Variants of a minibinder against an Archaeoglobales ModE-family regulator

The target was a putative ModE-family transcriptional regulator from Archaeoglobales, possibly a single domain of it. The modelled site spanned a helical surface and the neighboring loops and strands.

Target sequence: MSIIELKFRIWIEKDGEFLMGKGGAEILKAIKKHGSISKASKELEMSYRYVWGYIKKMEEKLGKRIVETKRGGEKGGESSLTELAEKLLEVYEEAEKAFERKIEELRDSIKF

Starting binder, 82 residues: MSEEVKEFLKKVGEKAEELINYLLETKDLSQDEIWEEVFDLIYDLFKANGYEELFMKNKFEPFFDEVIETLARLYKEHMARQ

The predicted pose of the binder on its target:
């Protein structure tokens, strides 16, 4: 018996260019959780180069930092999201939740 | 891969290793902090030589794996000497 499902994709653009999608939201959330790009990349099973490059491309398009590394402490530096990055993540997650709720409302409408 | 790209990667790897050793000998940085410094250097070198878009592609992942393994080895050797 086949299953028909409604799916969605969300991404954010700047000036008509891709800025971030699901992968970017996962990266920002993991960095916020761990305070470390390295630990985030390990949790997500993504290479450090890929995560670092994703962040770098976002910063270049925005002209602003989205991840900052603070020096100091016995554990070395700590990475954190800027206010802009927090806002981007919040907007993405709120949109994602809204689409998830709508898909659940429509589930019984797809009957083939 | 072209001989030009091979020579470029060799030089980048040499510069990365030099930076790793410099940071280990002169700074009190965690391994993660050294990774950030090293990747900043590598990215700048790729960009300055017209290879910026290639940095973003998986094509060079084996090279980056070697850099990461080199950092891990040198860091471990350094900590064993402390």
């Amino acid at each position: 018996m086949s299953i028909i499902e409604l799916k969605f994709r969300i991404w954010i653009e700047k000036d008509g260019e891709f800025l971030m999608g699901k992968g970017g939201a996962e990266i920002l959330k993991a960095i916020k959780k761990h305070g470390s790009i390295s630990k985030a990349s390990k949790e997500l099973e993504m290479s450090y180069r890929y995560v670092w490059g994703y962040i770098k491309k976002m910063e270049e398009k925005l002209g602003k930092r989205i991840v900052e590394t603070k020096r100091g402490g016995e554990k070395g530096g700590e990475s954190s999201l800027t206010e802009l990055a927090e806002k981007l993540l919040e907007v993405y997650e709120e949109a994602e939740k809204a689409f998830e709720r709508k898909i659940e409302e429509l589930r019984d409408s797809i009957k083939f | 891969m072209s001989e030009e790209v091979k020579e470029f990667l060799k030089k980048v790897g040499e510069k990365a290793e030099e930076l790793i050793n410099y940071l280990l000998e002169t700074k009190d940085l965690s391994q993660d902090e050294i990774w950030e410094e090293v990747f900043d250097l590598i990215y700048d070198l790729f960009k300055a030589n017209g290879y910026e878009e290639l940095f973003m592609k998986n094509k060079f992942e084996p090279f980056f794996d070697e850099v990461i393994e080199t950092l891990a080895r040198l860091y471990k050797e350094h900590m064993a000497r402390q």

Every structure and every change in binding described here was computed, and none was measured. Each mutant was made from the best design so far, called the template, and compared with it.

The first mutant carried D40→I in the binder's second helix. The starting design could not be placed reliably on the target, so D40 had no assignable partners. Predicted binding was reduced. The mutant's position was also uncertain, leaving no contacts to explain the cost of trading an acid for a branched hydrocarbon.

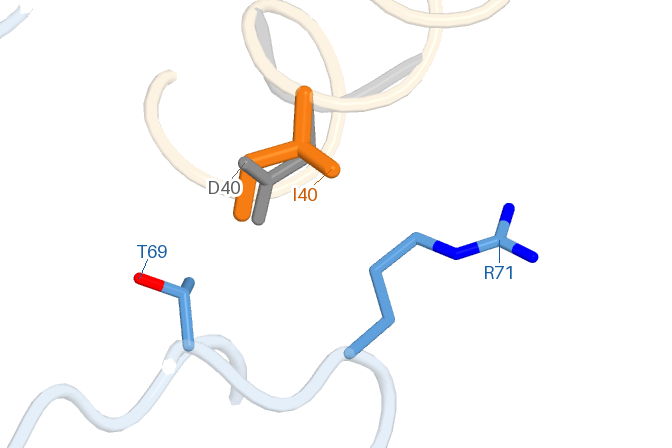
D40→I near target T69 and R71, with the old binder laid onto the new pose, the old side chain gray, the new one orange and target residues blue. These views use one predicted model apiece and draw its polar contacts as dashes; the description keeps to bonds found in a majority of the models.

Y43→L replaced an aromatic residue one turn further along, likewise without known partners. This mutant was a poorer predicted binder. It found no dependable pose either.

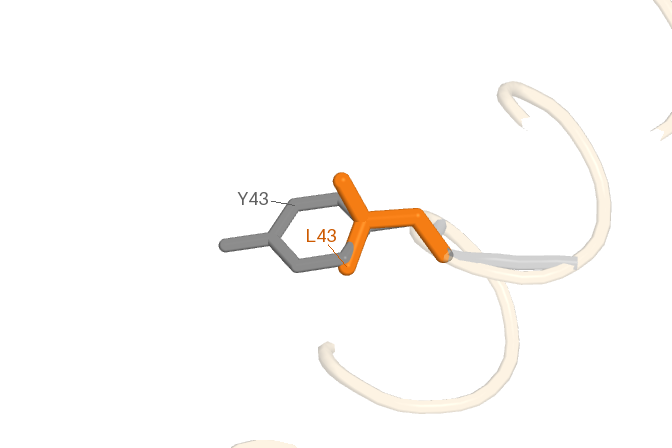
Y43→L in superposed binders, with no target residue near enough to draw.

Y43→M put a flexible side chain in place of the same tyrosine. The calculation disfavored it, and its placement remained unresolved. With both aliphatic replacements behind tyrosine, the ring or its hydroxyl may have mattered here.

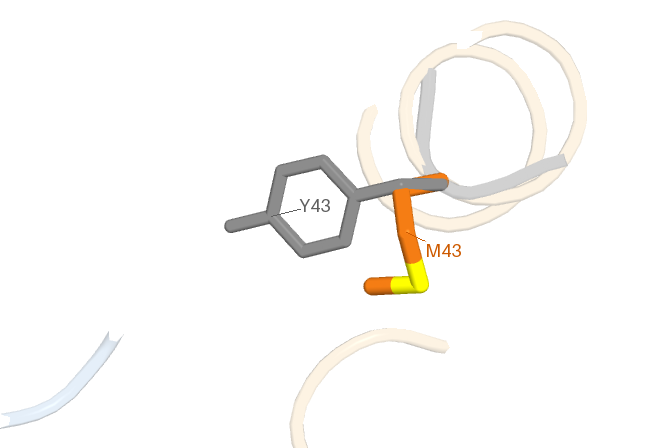
Y43→M in superposed binders, with no target residue in drawing range.

F39→L exchanged another aromatic residue of the second helix, whose contacts were equally undefined. Predicted affinity decreased. Without a reliable pose, the loss could not be traced to any contact.

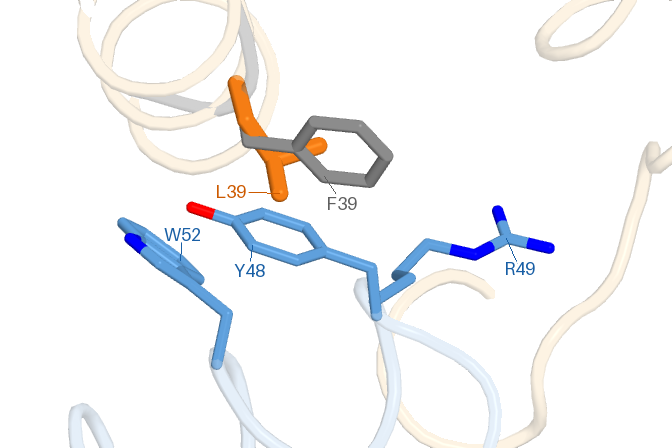
F39→L beside target Y48, R49 and W52.

F39→N made that position small and polar. Predicted binding was essentially unchanged, and the starting design remained the template. N39 lay against target Y48, but matching so uncertain a template was little evidence that asparagine suited the site.

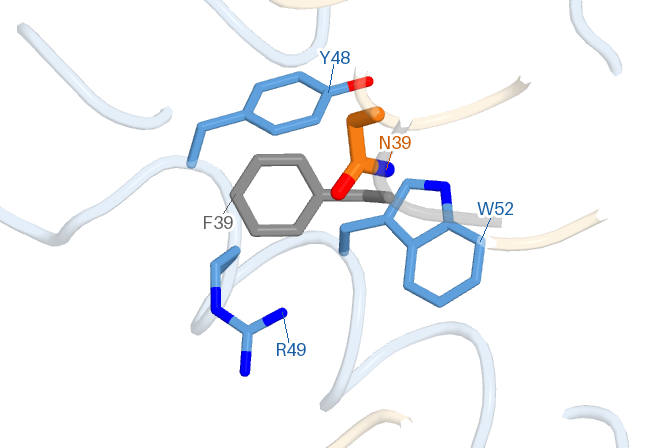
F39→N beside target Y48, R49 and W52.

D40→E lengthened the unplaced aspartate by one methylene while keeping its charge. Predicted affinity increased greatly. E40 rested against target W52 and formed a salt bridge with target K56. The extra reach probably let it both cover the indole and meet the lysine, whereas aspartate was shorter and isoleucine had no charge. This mutant became the template.

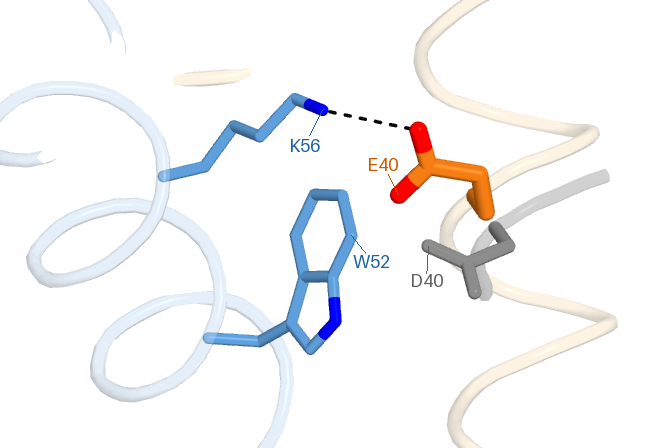
D40→E with target W52 and K56.

E61→D shortened an acid in the binder's fourth helix that hydrogen-bonded to target S47 and paired with target R49. Predicted binding was reduced. D61 kept the salt bridge but lost the hydrogen bond, suggesting that glutamate's length was needed to serve both partners.

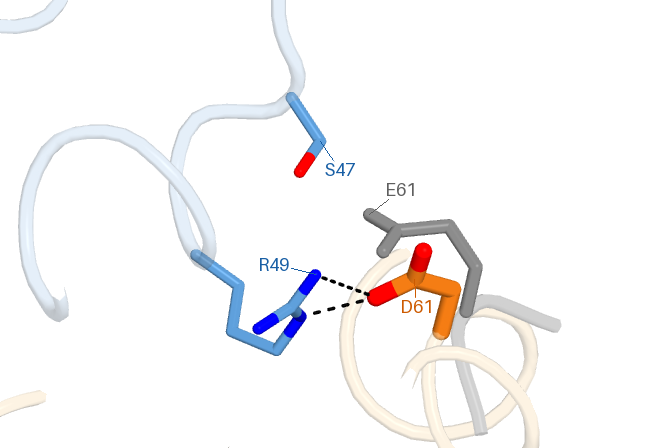
E61→D with target S47 and R49.

N58→P altered a binder loop residue that hydrogen-bonded to target R49. The mutant was a better predicted binder, and the swap was carried forward. P58 only grazed R49, but the backbone of binder F55 gained a hydrogen bond to that arginine. Proline restricts backbone motion and may have held the loop in a shape that offered this bond.

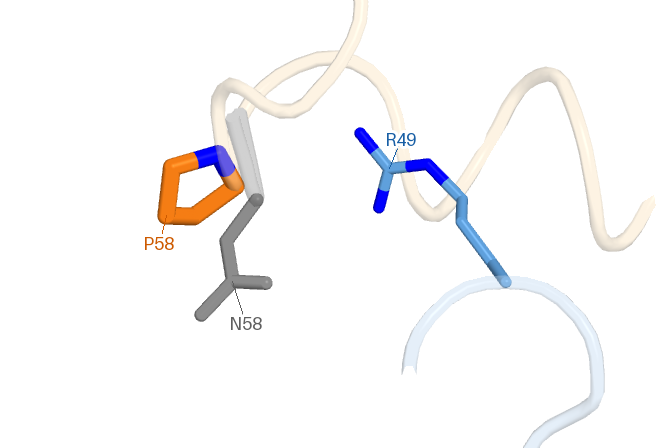
N58→P in superposed binders, beside target R49.

E40→A trimmed the glutamate, which in the current template hydrogen-bonded to target W52. Predicted affinity decreased sharply. A40 scarcely reached the tryptophan. As with aspartate and isoleucine, the result pointed to a need for both length and a polar tip.

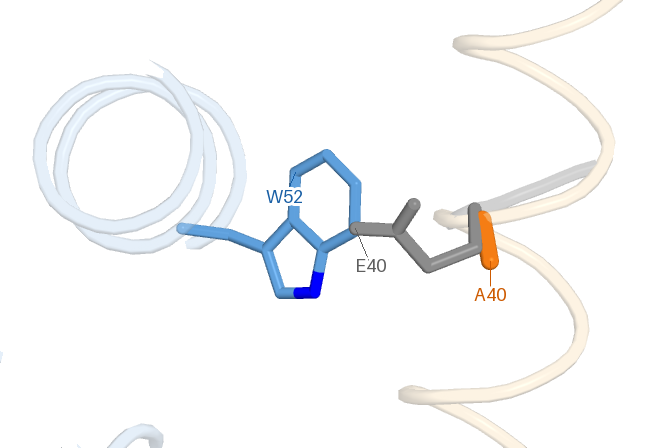
E40→A in superposed binders, beside target W52.

F55→R changed a third-helix residue that leaned on target W52 and bonded through its backbone to target R49. The calculation strongly disfavored it. The binder could no longer be placed with confidence, plausibly because aromatic packing had given way to a positive charge near an already basic surface.

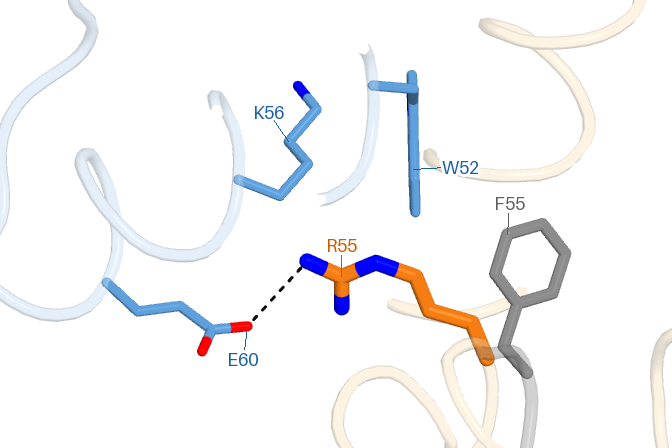
F55→R with target W52, K56 and E60.

F64→Y added a hydroxyl to a fourth-helix ring that lay against target R49. This was a much poorer predicted binder. Y64 still touched R49, but the backbone hydrogen bond from binder F55 to that arginine disappeared. The hydroxyl may have disturbed a close fit around R49.

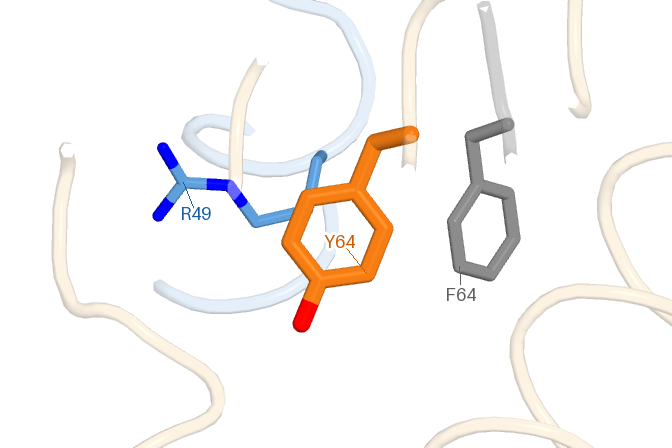
F64→Y beside target R49.

K27→T changed a binder loop residue with no persistent target contact. Predicted binding was reduced. T27 had no lasting partner either, although binder S30 now touched target G76. The contacts did not explain the decline.

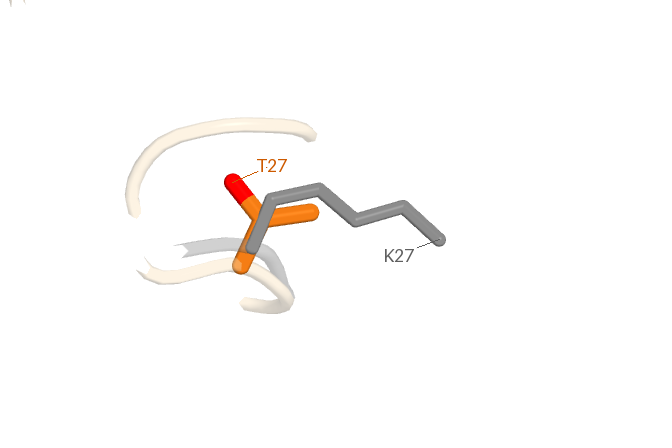
K27→T in superposed binders, with no target residue close enough to show.

D32→Q neutralized a second-helix acid that sat against target S38 and formed a salt bridge with target K42. Predicted affinity decreased. Q32 stayed against S38 and hydrogen-bonded to it, which apparently did not make up for the lost charge pair.

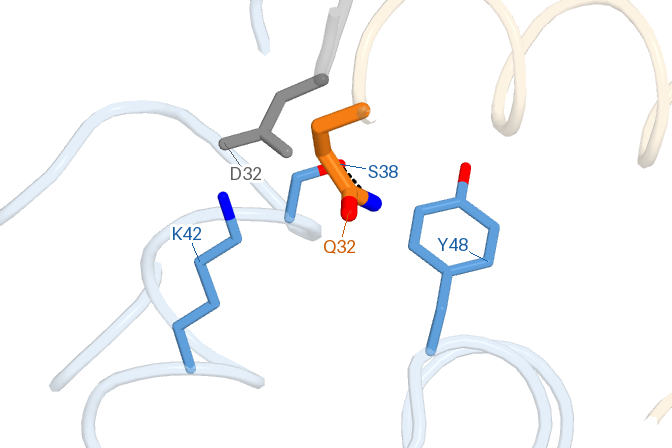
D32→Q with target S38, K42 and Y48.

E36→W replaced a second-helix glutamate that touched target Y48 and hydrogen-bonded to the side chain and backbone of target S38. Predicted binding was about the same, and the swap was not retained. W36 nestled against target I37, W52 and I55 and made a backbone hydrogen bond to Y48. Meanwhile binder D32 gained contact with target S36 and hydrogen bonds to target S79 and the I37 backbone. The new interactions seemed only to balance those given up.

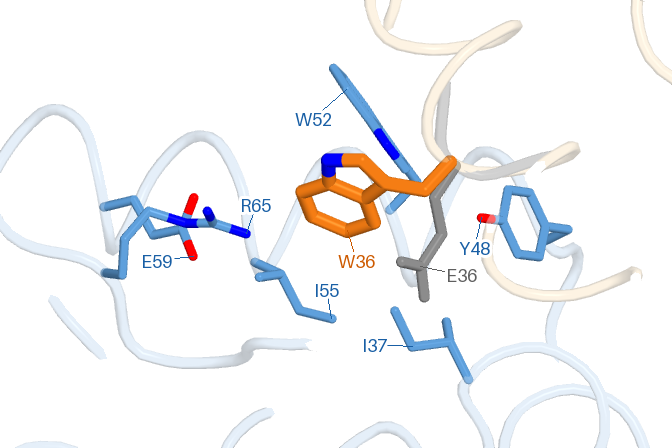
E36→W in superposed binders, among target residues including I37, Y48, W52 and I55.

W35→L reduced the bulk of the adjacent binder residue, which rested on target Y48. Predicted binding improved, and the swap joined the template. L35 kept the Y48 contact. Elsewhere, binder E33 met target G76 and hydrogen-bonded to the G77 backbone, while binder E52 gained a salt bridge with target K57. The smaller side chain may have let the binder settle more closely across the site.

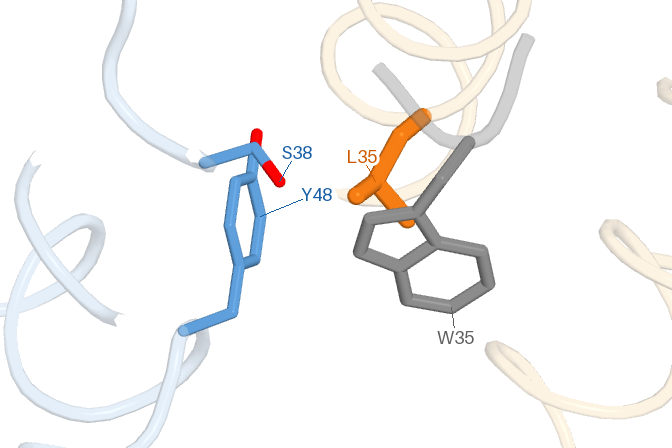
W35→L with target S38 and Y48.

F39→M replaced the ring that now lay against target Y48, R49 and W52. Predicted affinity hardly changed, and the template kept phenylalanine. M39 touched the same three residues, and binder D32 gained a hydrogen bond to target S38. Methionine appeared able to fill much the same space.

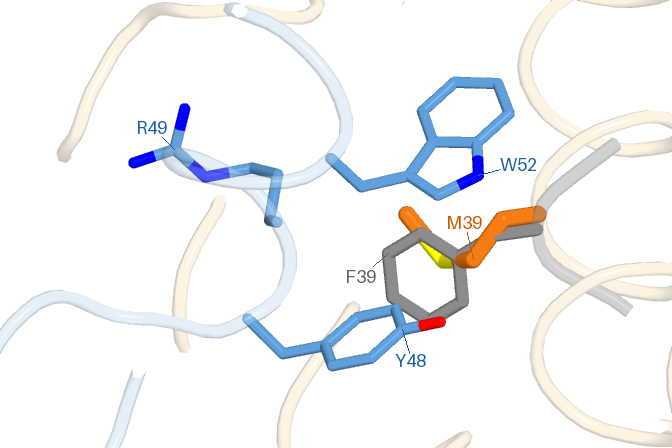
F39→M with target Y48, R49 and W52.

The best design in the series combined D40→E, N58→P and W35→L. It was a far better predicted binder than the start, with a confidently modelled interface.

Final sequence: MSEEVKEFLKKVGEKAEELINYLLETKDLSQDEILEEVFELIYDLFKANGYEELFMKPKFEPFFDEVIETLARLYKEHMARQ

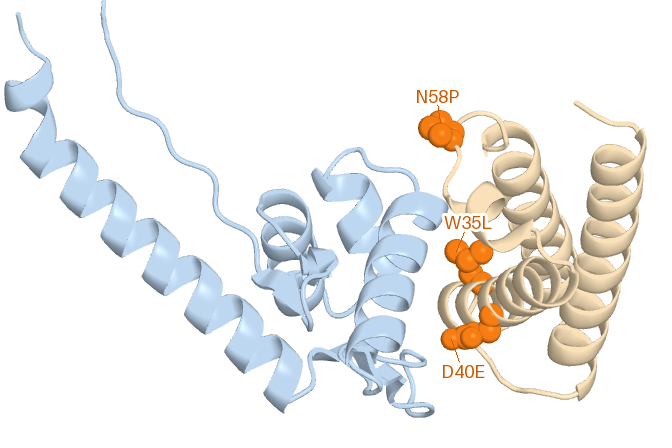
The final complex, with the target pale blue, the binder pale orange and the side chains from W35→L, D40→E and N58→P as orange spheres.

The predictions favored a binder that covered target Y48, R49 and W52 with nonpolar side chains. On the binder, that meant leucine rather than tryptophan at 35, phenylalanine or methionine at 39, and phenylalanine at 55 and 64. Tyrosine was preferred at 43, where in the final model it lay against target W52, K56 and E60 and hydrogen-bonded to E60. Proline was favored at 58, close to where the backbones of binder F55 and M56 bonded to target R49.

Around this core, the calculation favored acids able to reach their partners: binder E40 for target K56, and binder E61 for target S47 and R49. Aspartate also outranked glutamine at binder position 32, although its final partner was target S36 rather than K42. The swaps to avoid, by prediction, were those that shortened either glutamate, neutralized D32, made Y43 aliphatic, or placed leucine at 39, arginine at 55, tyrosine at 64 or threonine at 27.